Tuning a minibinder against a Prevotella leucine-rich repeat protein

How can a helical protein grip a surface made mostly of loops? This site, on a leucine-rich repeat domain-containing protein from Prevotella, mixes aromatic rings, charged side chains and polar backbone. Covering the greasy parts is generally favorable, but polar groups stripped of water need new partners.

Target sequence: MIGCKYTFCRALTSVTIPNSVTTIKMQAFSACSALTSVTIPNSVTEIGDYAFSDCINITQISSEAVVPPICELKVFDGINKSKCKLIVPKNSLDAYKQADQWKDFL

Starting binder, 86 residues: NQEEEDELAIEKFEFIVELIDQQELSEEQLDAFAEQLVEASVEFLRDLRERSPEKAERFEQLRGKMVEKFRRRMGDRFDKYEKKLQ

Backbone model:
Amino acid sequence: MIGCKYTFCRALTSVTIPNSVTTIKMQAFSACSALTSVTIPNSVTEIGDYAFSDCINITQISSEAVVPPICELKVFDGINKSKCKLIVPKNSLDAYKQADQWKDFL
Amino acid sequence: NQEEEDELAIEKFEFIVELIDQQELSEEQLDAFAEQLVEASVEFLRDLRERSPEKAERFEQLRGKMVEKFRRRMGDRFDKYEKKLQ
Repeated sequence: MIGCKYTFCRALTSVTIPNSVTTIKMQAFSACSALTSVTIPNSVTEIGDYAFSDCINITQISSEAVVPPICELKVFDGINKSKCKLIVPKNSLDAYKQADQWKDFL
Repeated sequence: NQEEEDELAIEKFEFIVELIDQQELSEEQLDAFAEQLVEASVEFLRDLRERSPEKAERFEQLRGKMVEKFRRRMGDRFDKYEKKLQ
């Protein structure tokens, strides 16, 4: 990971992204090692490079997005996907099963 | 390069600061978040001042916003973390 060595979220245990956010920017939550759960609102359409990389303790990602956000480079790299539950809208499951990087959870 | 990394760090900090008011955290979780964010900001500003006084001044303004938000959420409990900024 081409990285900023400064991590401003190392002690943040959960995050709910506000519905005013349409893009989760590059590395926004990289190395947030205390993070266990994330809620992504329907407003998010794009997730930037490495945004959740090395979030080694995430066990739940709840996406409210009906259309899977477009994941740029290595968004979920380092997450233990076998131990992370992905929750999506009921009628979106097939879309998430086909979407790059999202499908790796399913 | 270092200049791109510094700009990215400033953007990450700004984004995290904008989230402070939106999170439903316990008092213990909020304390841990505040302490770590304050400490990381001190470390970054120290390094940034050596490289770019202009970016350091921008970052100090963002730290001011962080302080305002944590004081709104925590009141006097933030005093012990705010002292670390001095």

Every structure and binding change here is computed rather than measured. Each design mutates the best binder so far, called the incumbent.

In the binder's first helix, Ala9 grazes the target. In its second, Gln36 hydrogen-bonds to the backbone of target Thr7 and Arg10, and Leu37 rests against target Phe8. Does A9L+Q36M+L37K compromise binding?

Prediction: Yes, severely. No reliable bound arrangement emerges. Placing a charge beside target Phe8 may be costly, but the three mutations cannot be separated.

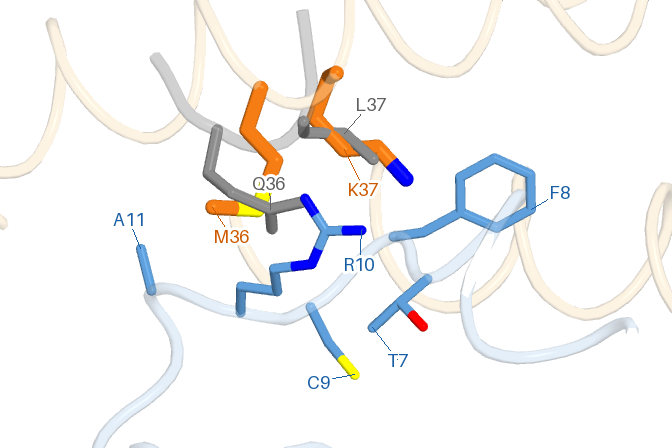
Q36M and L37K near target Thr7, Phe8 and Arg10, with old side chains gray, new ones orange and target residues blue. Here and below, any dashes link polar atoms that lie close in one sampled model; a bond that most other predictions lack is treated as absent in the text.

Binder Glu5 brushes target Gly3 and Cys4, binder Leu8 lies against target Met26 and Gln27, and Gln23, in a binder loop, touches target Val15 and bonds to the Thr16 backbone. True or false: E5R+L8Q+Q23R strengthens binding?

Prediction: False; binding gets much weaker. Neither arginine finds a lasting partner, and binder Gln8 only skims target Met26. Losing the backbone hydrogen bond may contribute.

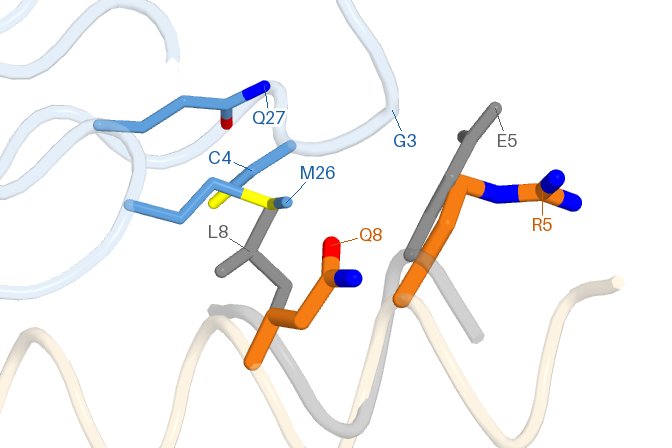
L8Q and E5R with target Gly3, Cys4, Met26 and Gln27.

Binder Lys12, in the first helix, hydrogen-bonds to the target's Tyr6 backbone and touches its Phe8 and Gln27. Should K12Y keep, gain or lose binding?

Prediction: Likely to lose a great deal. The tyrosine instead contacts target Ala28 and bonds to its backbone, while other contacts rearrange. A rigid ring probably fits poorly where a flexible amine-tipped chain sat.

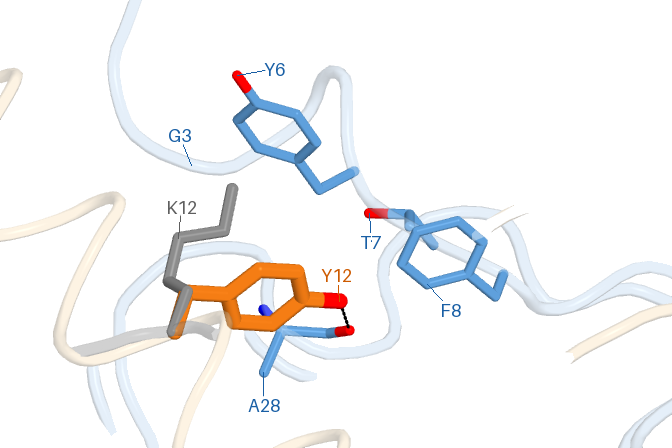
K12Y, with the old binder laid onto the new pose, near target Tyr6, Phe8 and Ala28.

Along the binder's first helix, Phe13 meets target Phe8, Leu19 covers target Pro18 and Phe29, and Gln22 touches that same proline. What is the expected effect of F13G+L19E+Q22A?

Prediction: Greatly diminished binding, with no dependable placement on the target. Removing a ring and charging a greasy contact could both hurt, and glycine may also loosen the helix.

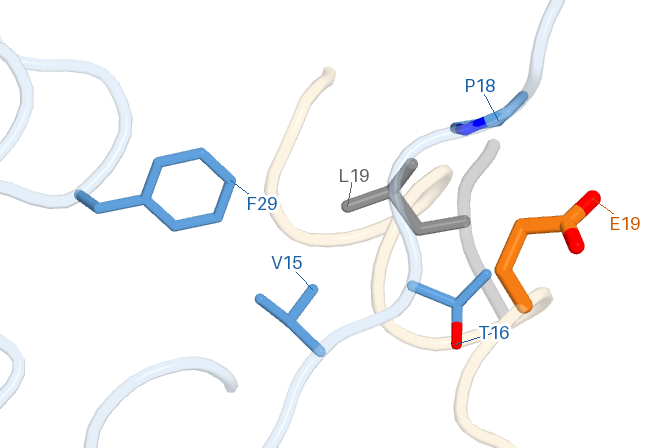
L19E near target Val15, Thr16, Pro18 and Phe29.

Binder Glu5, early in the first helix, hardly reaches target Gly3 and Cys4. Does E5D strengthen binding?

Prediction: No, binding is about the same, so the incumbent stays. Aspartate settles against target Gly3, but shortening this peripheral acid seems to matter little.

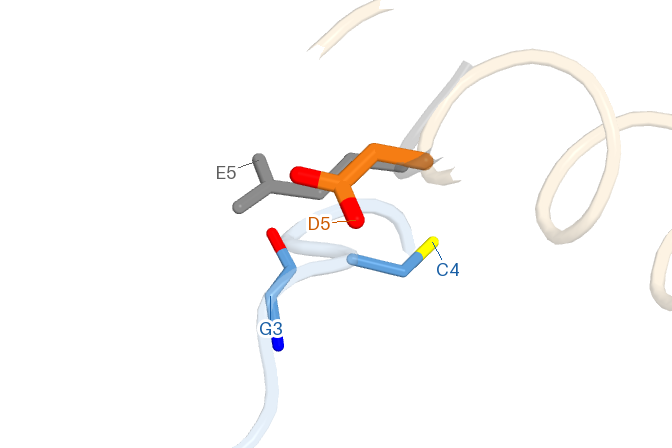
E5D beside target Gly3 and Cys4.

Binder Lys12 still bonds to the target's Tyr6 backbone and lies against its Phe8 and Gln27. Does K12A compromise binding?

Prediction: Yes, it does. Alanine only grazes target Phe8 and Ala28. A methyl group cannot donate a hydrogen bond, which suggests that lysine's reach and polar tip are useful here.

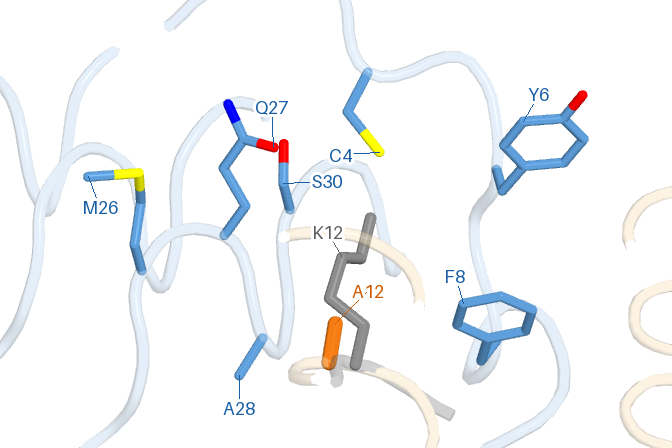
K12A among target Tyr6, Phe8, Gln27 and Ala28.

Binder Leu37 leans on target Phe8 from the second helix. True or false: L37F strengthens binding?

Prediction: False; binding gets far weaker. The new ring still meets target Phe8, as binder Ile16 and Val17 now do, but binder Lys12 loses that contact and its bond to the target Tyr6 backbone. The extra bulk may shift how the helices sit around the target's ring.

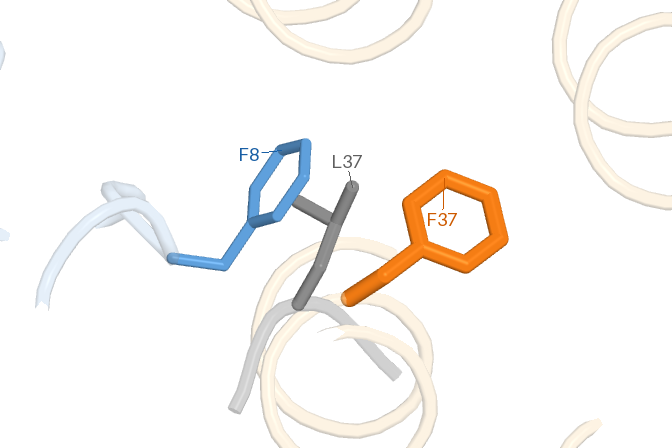
L37F against target Phe8.

Binder Ala40, one turn further along, also touches target Phe8. Is A40E expected to keep, gain or lose binding?

Prediction: Likely to gain, and this design becomes the incumbent. Glutamate lies against target Tyr6 and Phe8 and hydrogen-bonds to the backbone of target Thr7 and Phe8. Binder Lys12 moves its backbone bonding from target Tyr6 to Thr7 and Ser30. Glutamate appears long enough to pass the rings and offer its carboxylate to the loop's backbone NH groups.

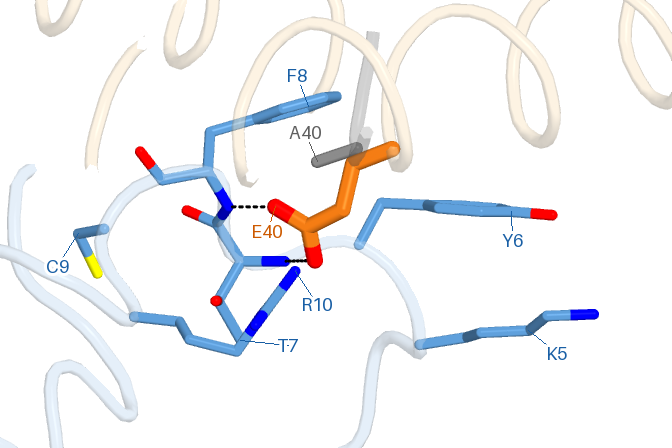
A40E near target Tyr6, Thr7 and Phe8.

Binder Gln22 touches target Pro18 from the end of the first helix. With Glu40 now in place, what effect should Q22K have?

Prediction: Essentially none, and it is not kept. Lysine touches the same proline, so either long side chain seems able to supply this contact.

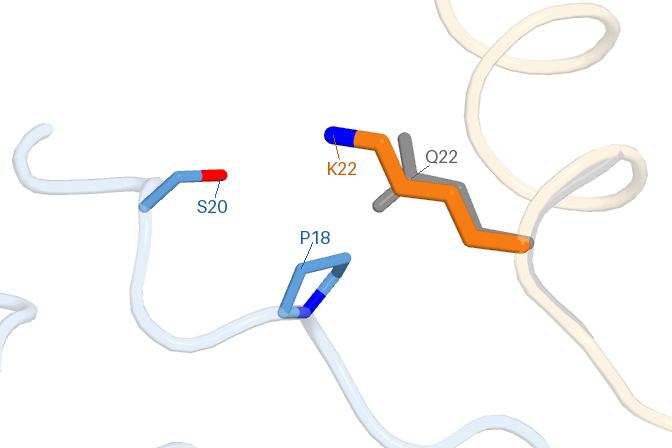
Q22K beside target Pro18 and Ser20.

Binder Ala9, in the first helix, makes only glancing contact with target Phe8. Does A9G strengthen binding?

Prediction: No, binding stays about the same, and alanine remains. Glycine skims target Cys4 and Phe8, so the missing methyl group probably contributes little.

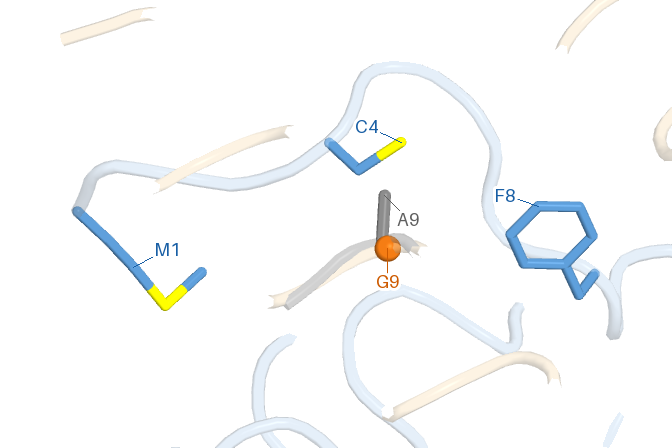
A9G near target Met1, Cys4 and Phe8.

Binder Phe13 meets target Phe8, and binder Phe15 covers target Ala28 and Phe29. In the second helix, binder Asp47 touches and hydrogen-bonds to target Tyr6. Does F13L+F15Y+D47G compromise binding?

Prediction: Yes, heavily. Leucine still meets target Phe8, and tyrosine keeps the old ring's partners while adding target Lys25, but glycine makes no lasting contact. Losing the aspartate's hydrogen bond and putting glycine in a helix are plausible causes, though neither is tested alone.

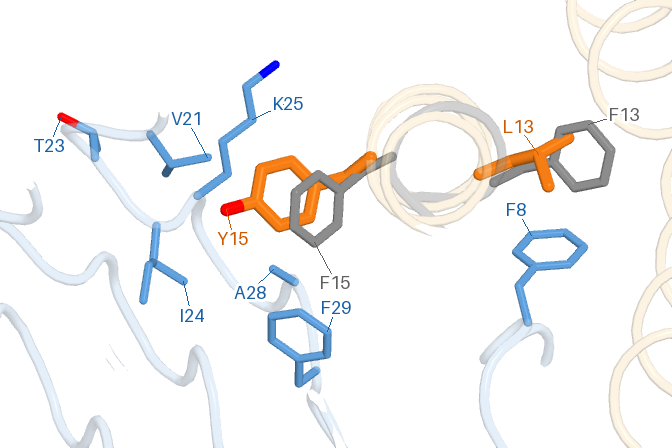
F15Y and F13L with target Phe8, Lys25, Ala28 and Phe29.

Binder Lys12 bonds to the target backbone at Thr7 and Ser30, binder Gln23 does so at Thr16, and binder Glu40 at Thr7 and Phe8. True or false: K12R+Q23N+E40A strengthens binding?

Prediction: False; binding gets weaker. Arginine bonds to the backbone of target Gln27 and Ser30, asparagine has no regular partner, and alanine merely touches target Phe8. Undoing the helpful A40E probably explains some of the loss, and asparagine may be too short to replace glutamine in the binder's loop.

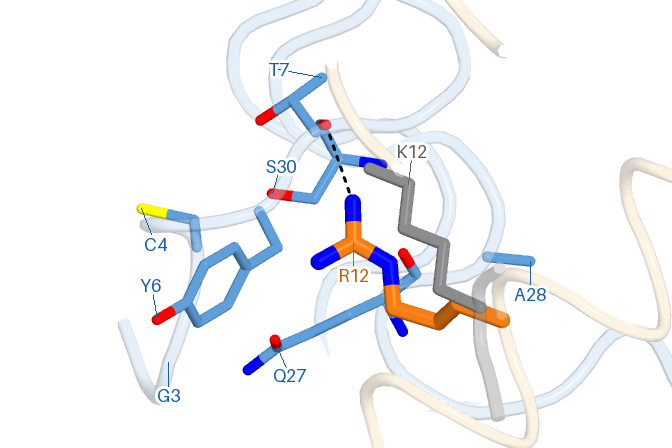
K12R among target Thr7, Gln27 and Ser30.

Binder Phe15 rests on target Ala28 and Phe29, binder Leu19 on target Val15, Pro18 and Phe29, and binder Glu40 holds the backbone of target Thr7 and Phe8. Should F15R+L19M+E40Q keep, gain or lose binding?

Prediction: Likely to lose much of it. Arginine sits against the similarly charged target Lys25, and methionine misses target Val15. Glutamine keeps the bond to target Phe8 but not the one to Thr7. Charge repulsion and a looser hold on the backbone may add up.

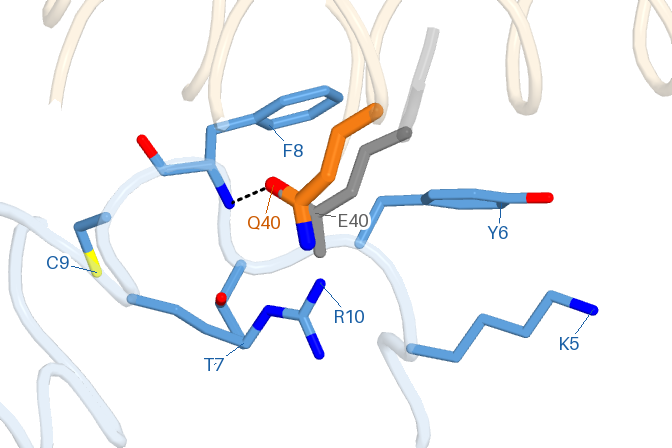
E40Q near target Tyr6, Thr7 and Phe8.

Binder Leu8 touches target Met26, and binder Phe15 touches target Ala28 and Phe29. Binder Phe44, in the second helix, lies against target Tyr6 and Phe8. What is the expected effect of L8N+F15S+F44Y?

Prediction: No real change, so the incumbent stands. Asparagine only brushes target Met26 and Gln27, and serine falls out of steady contact, while tyrosine retains both target rings and adds target Cys4. Either the two first-helix contacts are dispensable or the tyrosine makes up for them.

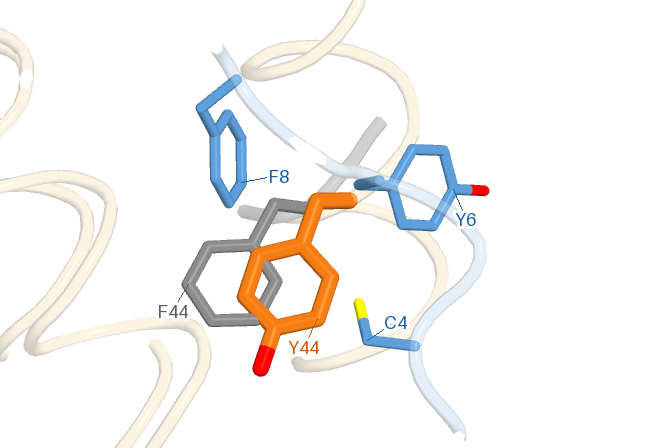
F44Y with target Cys4, Tyr6 and Phe8.

Binder Glu40 and Phe44 both lie against target Tyr6 and Phe8, with the glutamate also bonding to the loop's backbone, and binder Asp47 bonds to target Tyr6. Does E40D+F44V+D47F strengthen binding?

Prediction: No, binding gets weaker. Binder Asp40 forms a salt bridge with target Arg10 but lacks the backbone bonds. Valine keeps both ring contacts, and phenylalanine scarcely reaches target Tyr6. The new charge pair apparently does not repay the lost hydrogen bonds, although the blame cannot be assigned to one mutation.

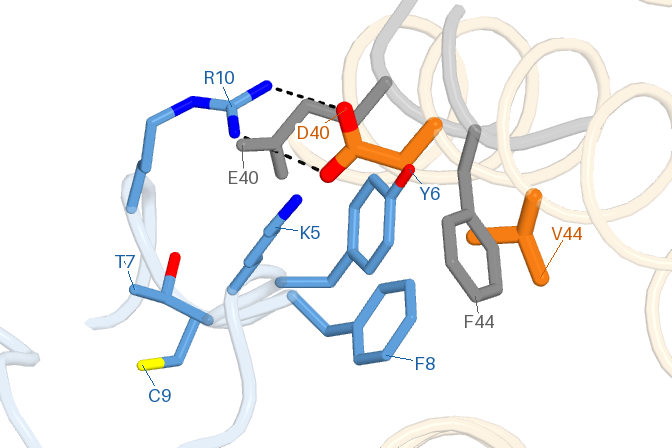
E40D and F44V near target Tyr6, Phe8 and Arg10.

In the incumbent, binder Lys12 touches target Thr7 and bonds to the backbone of target Thr7 and Ser30. Does K12Y compromise binding now that binder Glu40 is present?

Prediction: Yes, drastically, and no trustworthy bound structure results. The same loss in two backgrounds supports the idea that this position suits a slender hydrogen-bond donor better than a bulky ring.

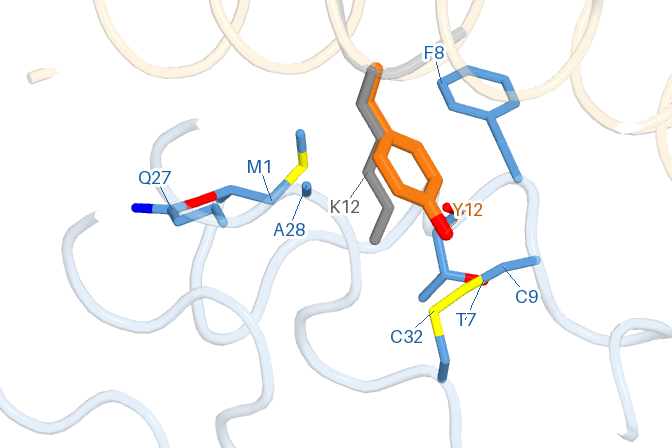
K12Y, with the variant laid onto the earlier design's pose, near target Thr7, Phe8, Gln27 and Ala28.

Binder Glu5 currently has no lasting target contact. In the binder's second helix, Gln29 grazes target Thr13, while Gln36 touches target Phe8 and Arg10 and bonds to the Phe8 backbone. True or false: E5L+Q29E+Q36N strengthens binding?

Prediction: True, binding improves, and this design becomes the incumbent. Leucine meets target Ile2, glutamate finds no steady partner, and asparagine touches target Arg10 and bonds to its backbone. The added greasy contact and the relocated hydrogen bond could each help, but the credit belongs to the three mutations together.

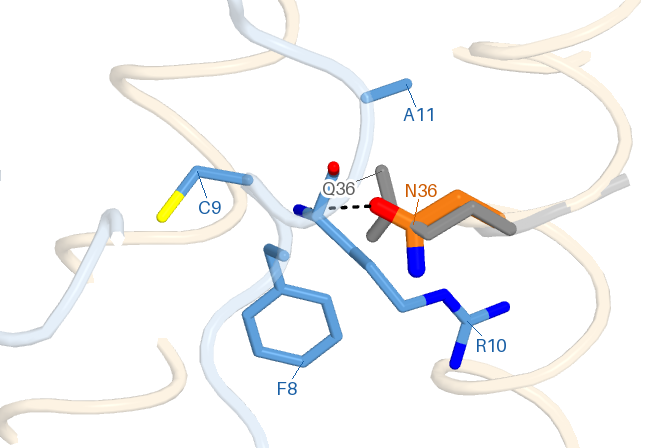
Q36N near target Phe8, Cys9, Arg10 and Ala11.

The best design overall carries E5L+Q29E+Q36N+A40E. It is predicted to bind far better than the starting binder, and its interface is modelled with confidence.

Final binder: NQEELDELAIEKFEFIVELIDQQELSEEELDAFAENLVEESVEFLRDLRERSPEKAERFEQLRGKMVEKFRRRMGDRFDKYEKKLQ

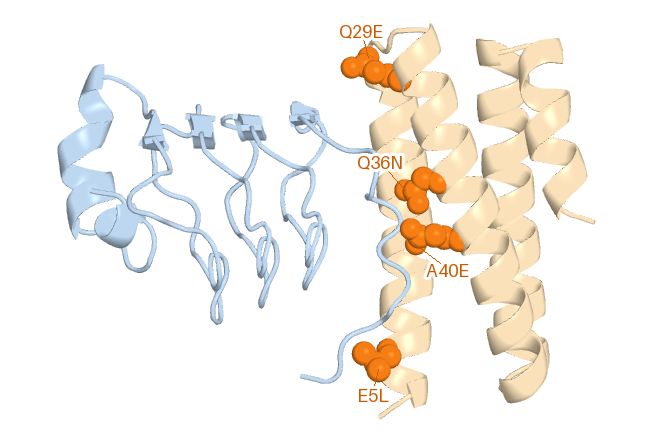
The whole final complex, with the target pale blue, the binder pale orange and the side chains that differ from the start as orange spheres.

What does this target want from a binder? The predictions favor surrounding target Tyr6 and Phe8 with well-fitted side chains while hydrogen-bonding to the nearby backbone. Binder Phe13, Leu37 and Phe44 supply the nonpolar contacts, and binder Asp47 bonds to target Tyr6 and pairs with target Lys5. The clearest preferences are for lysine at binder position 12 and glutamate at 40, both long enough to reach backbone groups, and for leucine over phenylalanine at 37.

With less certainty, because the mutations come in groups, the predictions favor leucine at binder position 19 over target Val15, Pro18 and Phe29, and glutamine at 23 for the target Thr16 backbone. They also favor binder Leu5, Glu29 and Asn36 as a set. Binder positions 9 and 22 tolerate the single changes tried. The predictions argue against a ring or a very short side chain at binder position 12 and extra bulk at 37. More tentatively, they discourage charges at 19 and 37, a positive charge facing target Lys25, and giving up the hydrogen bonds made by binder positions 23, 40 and 47.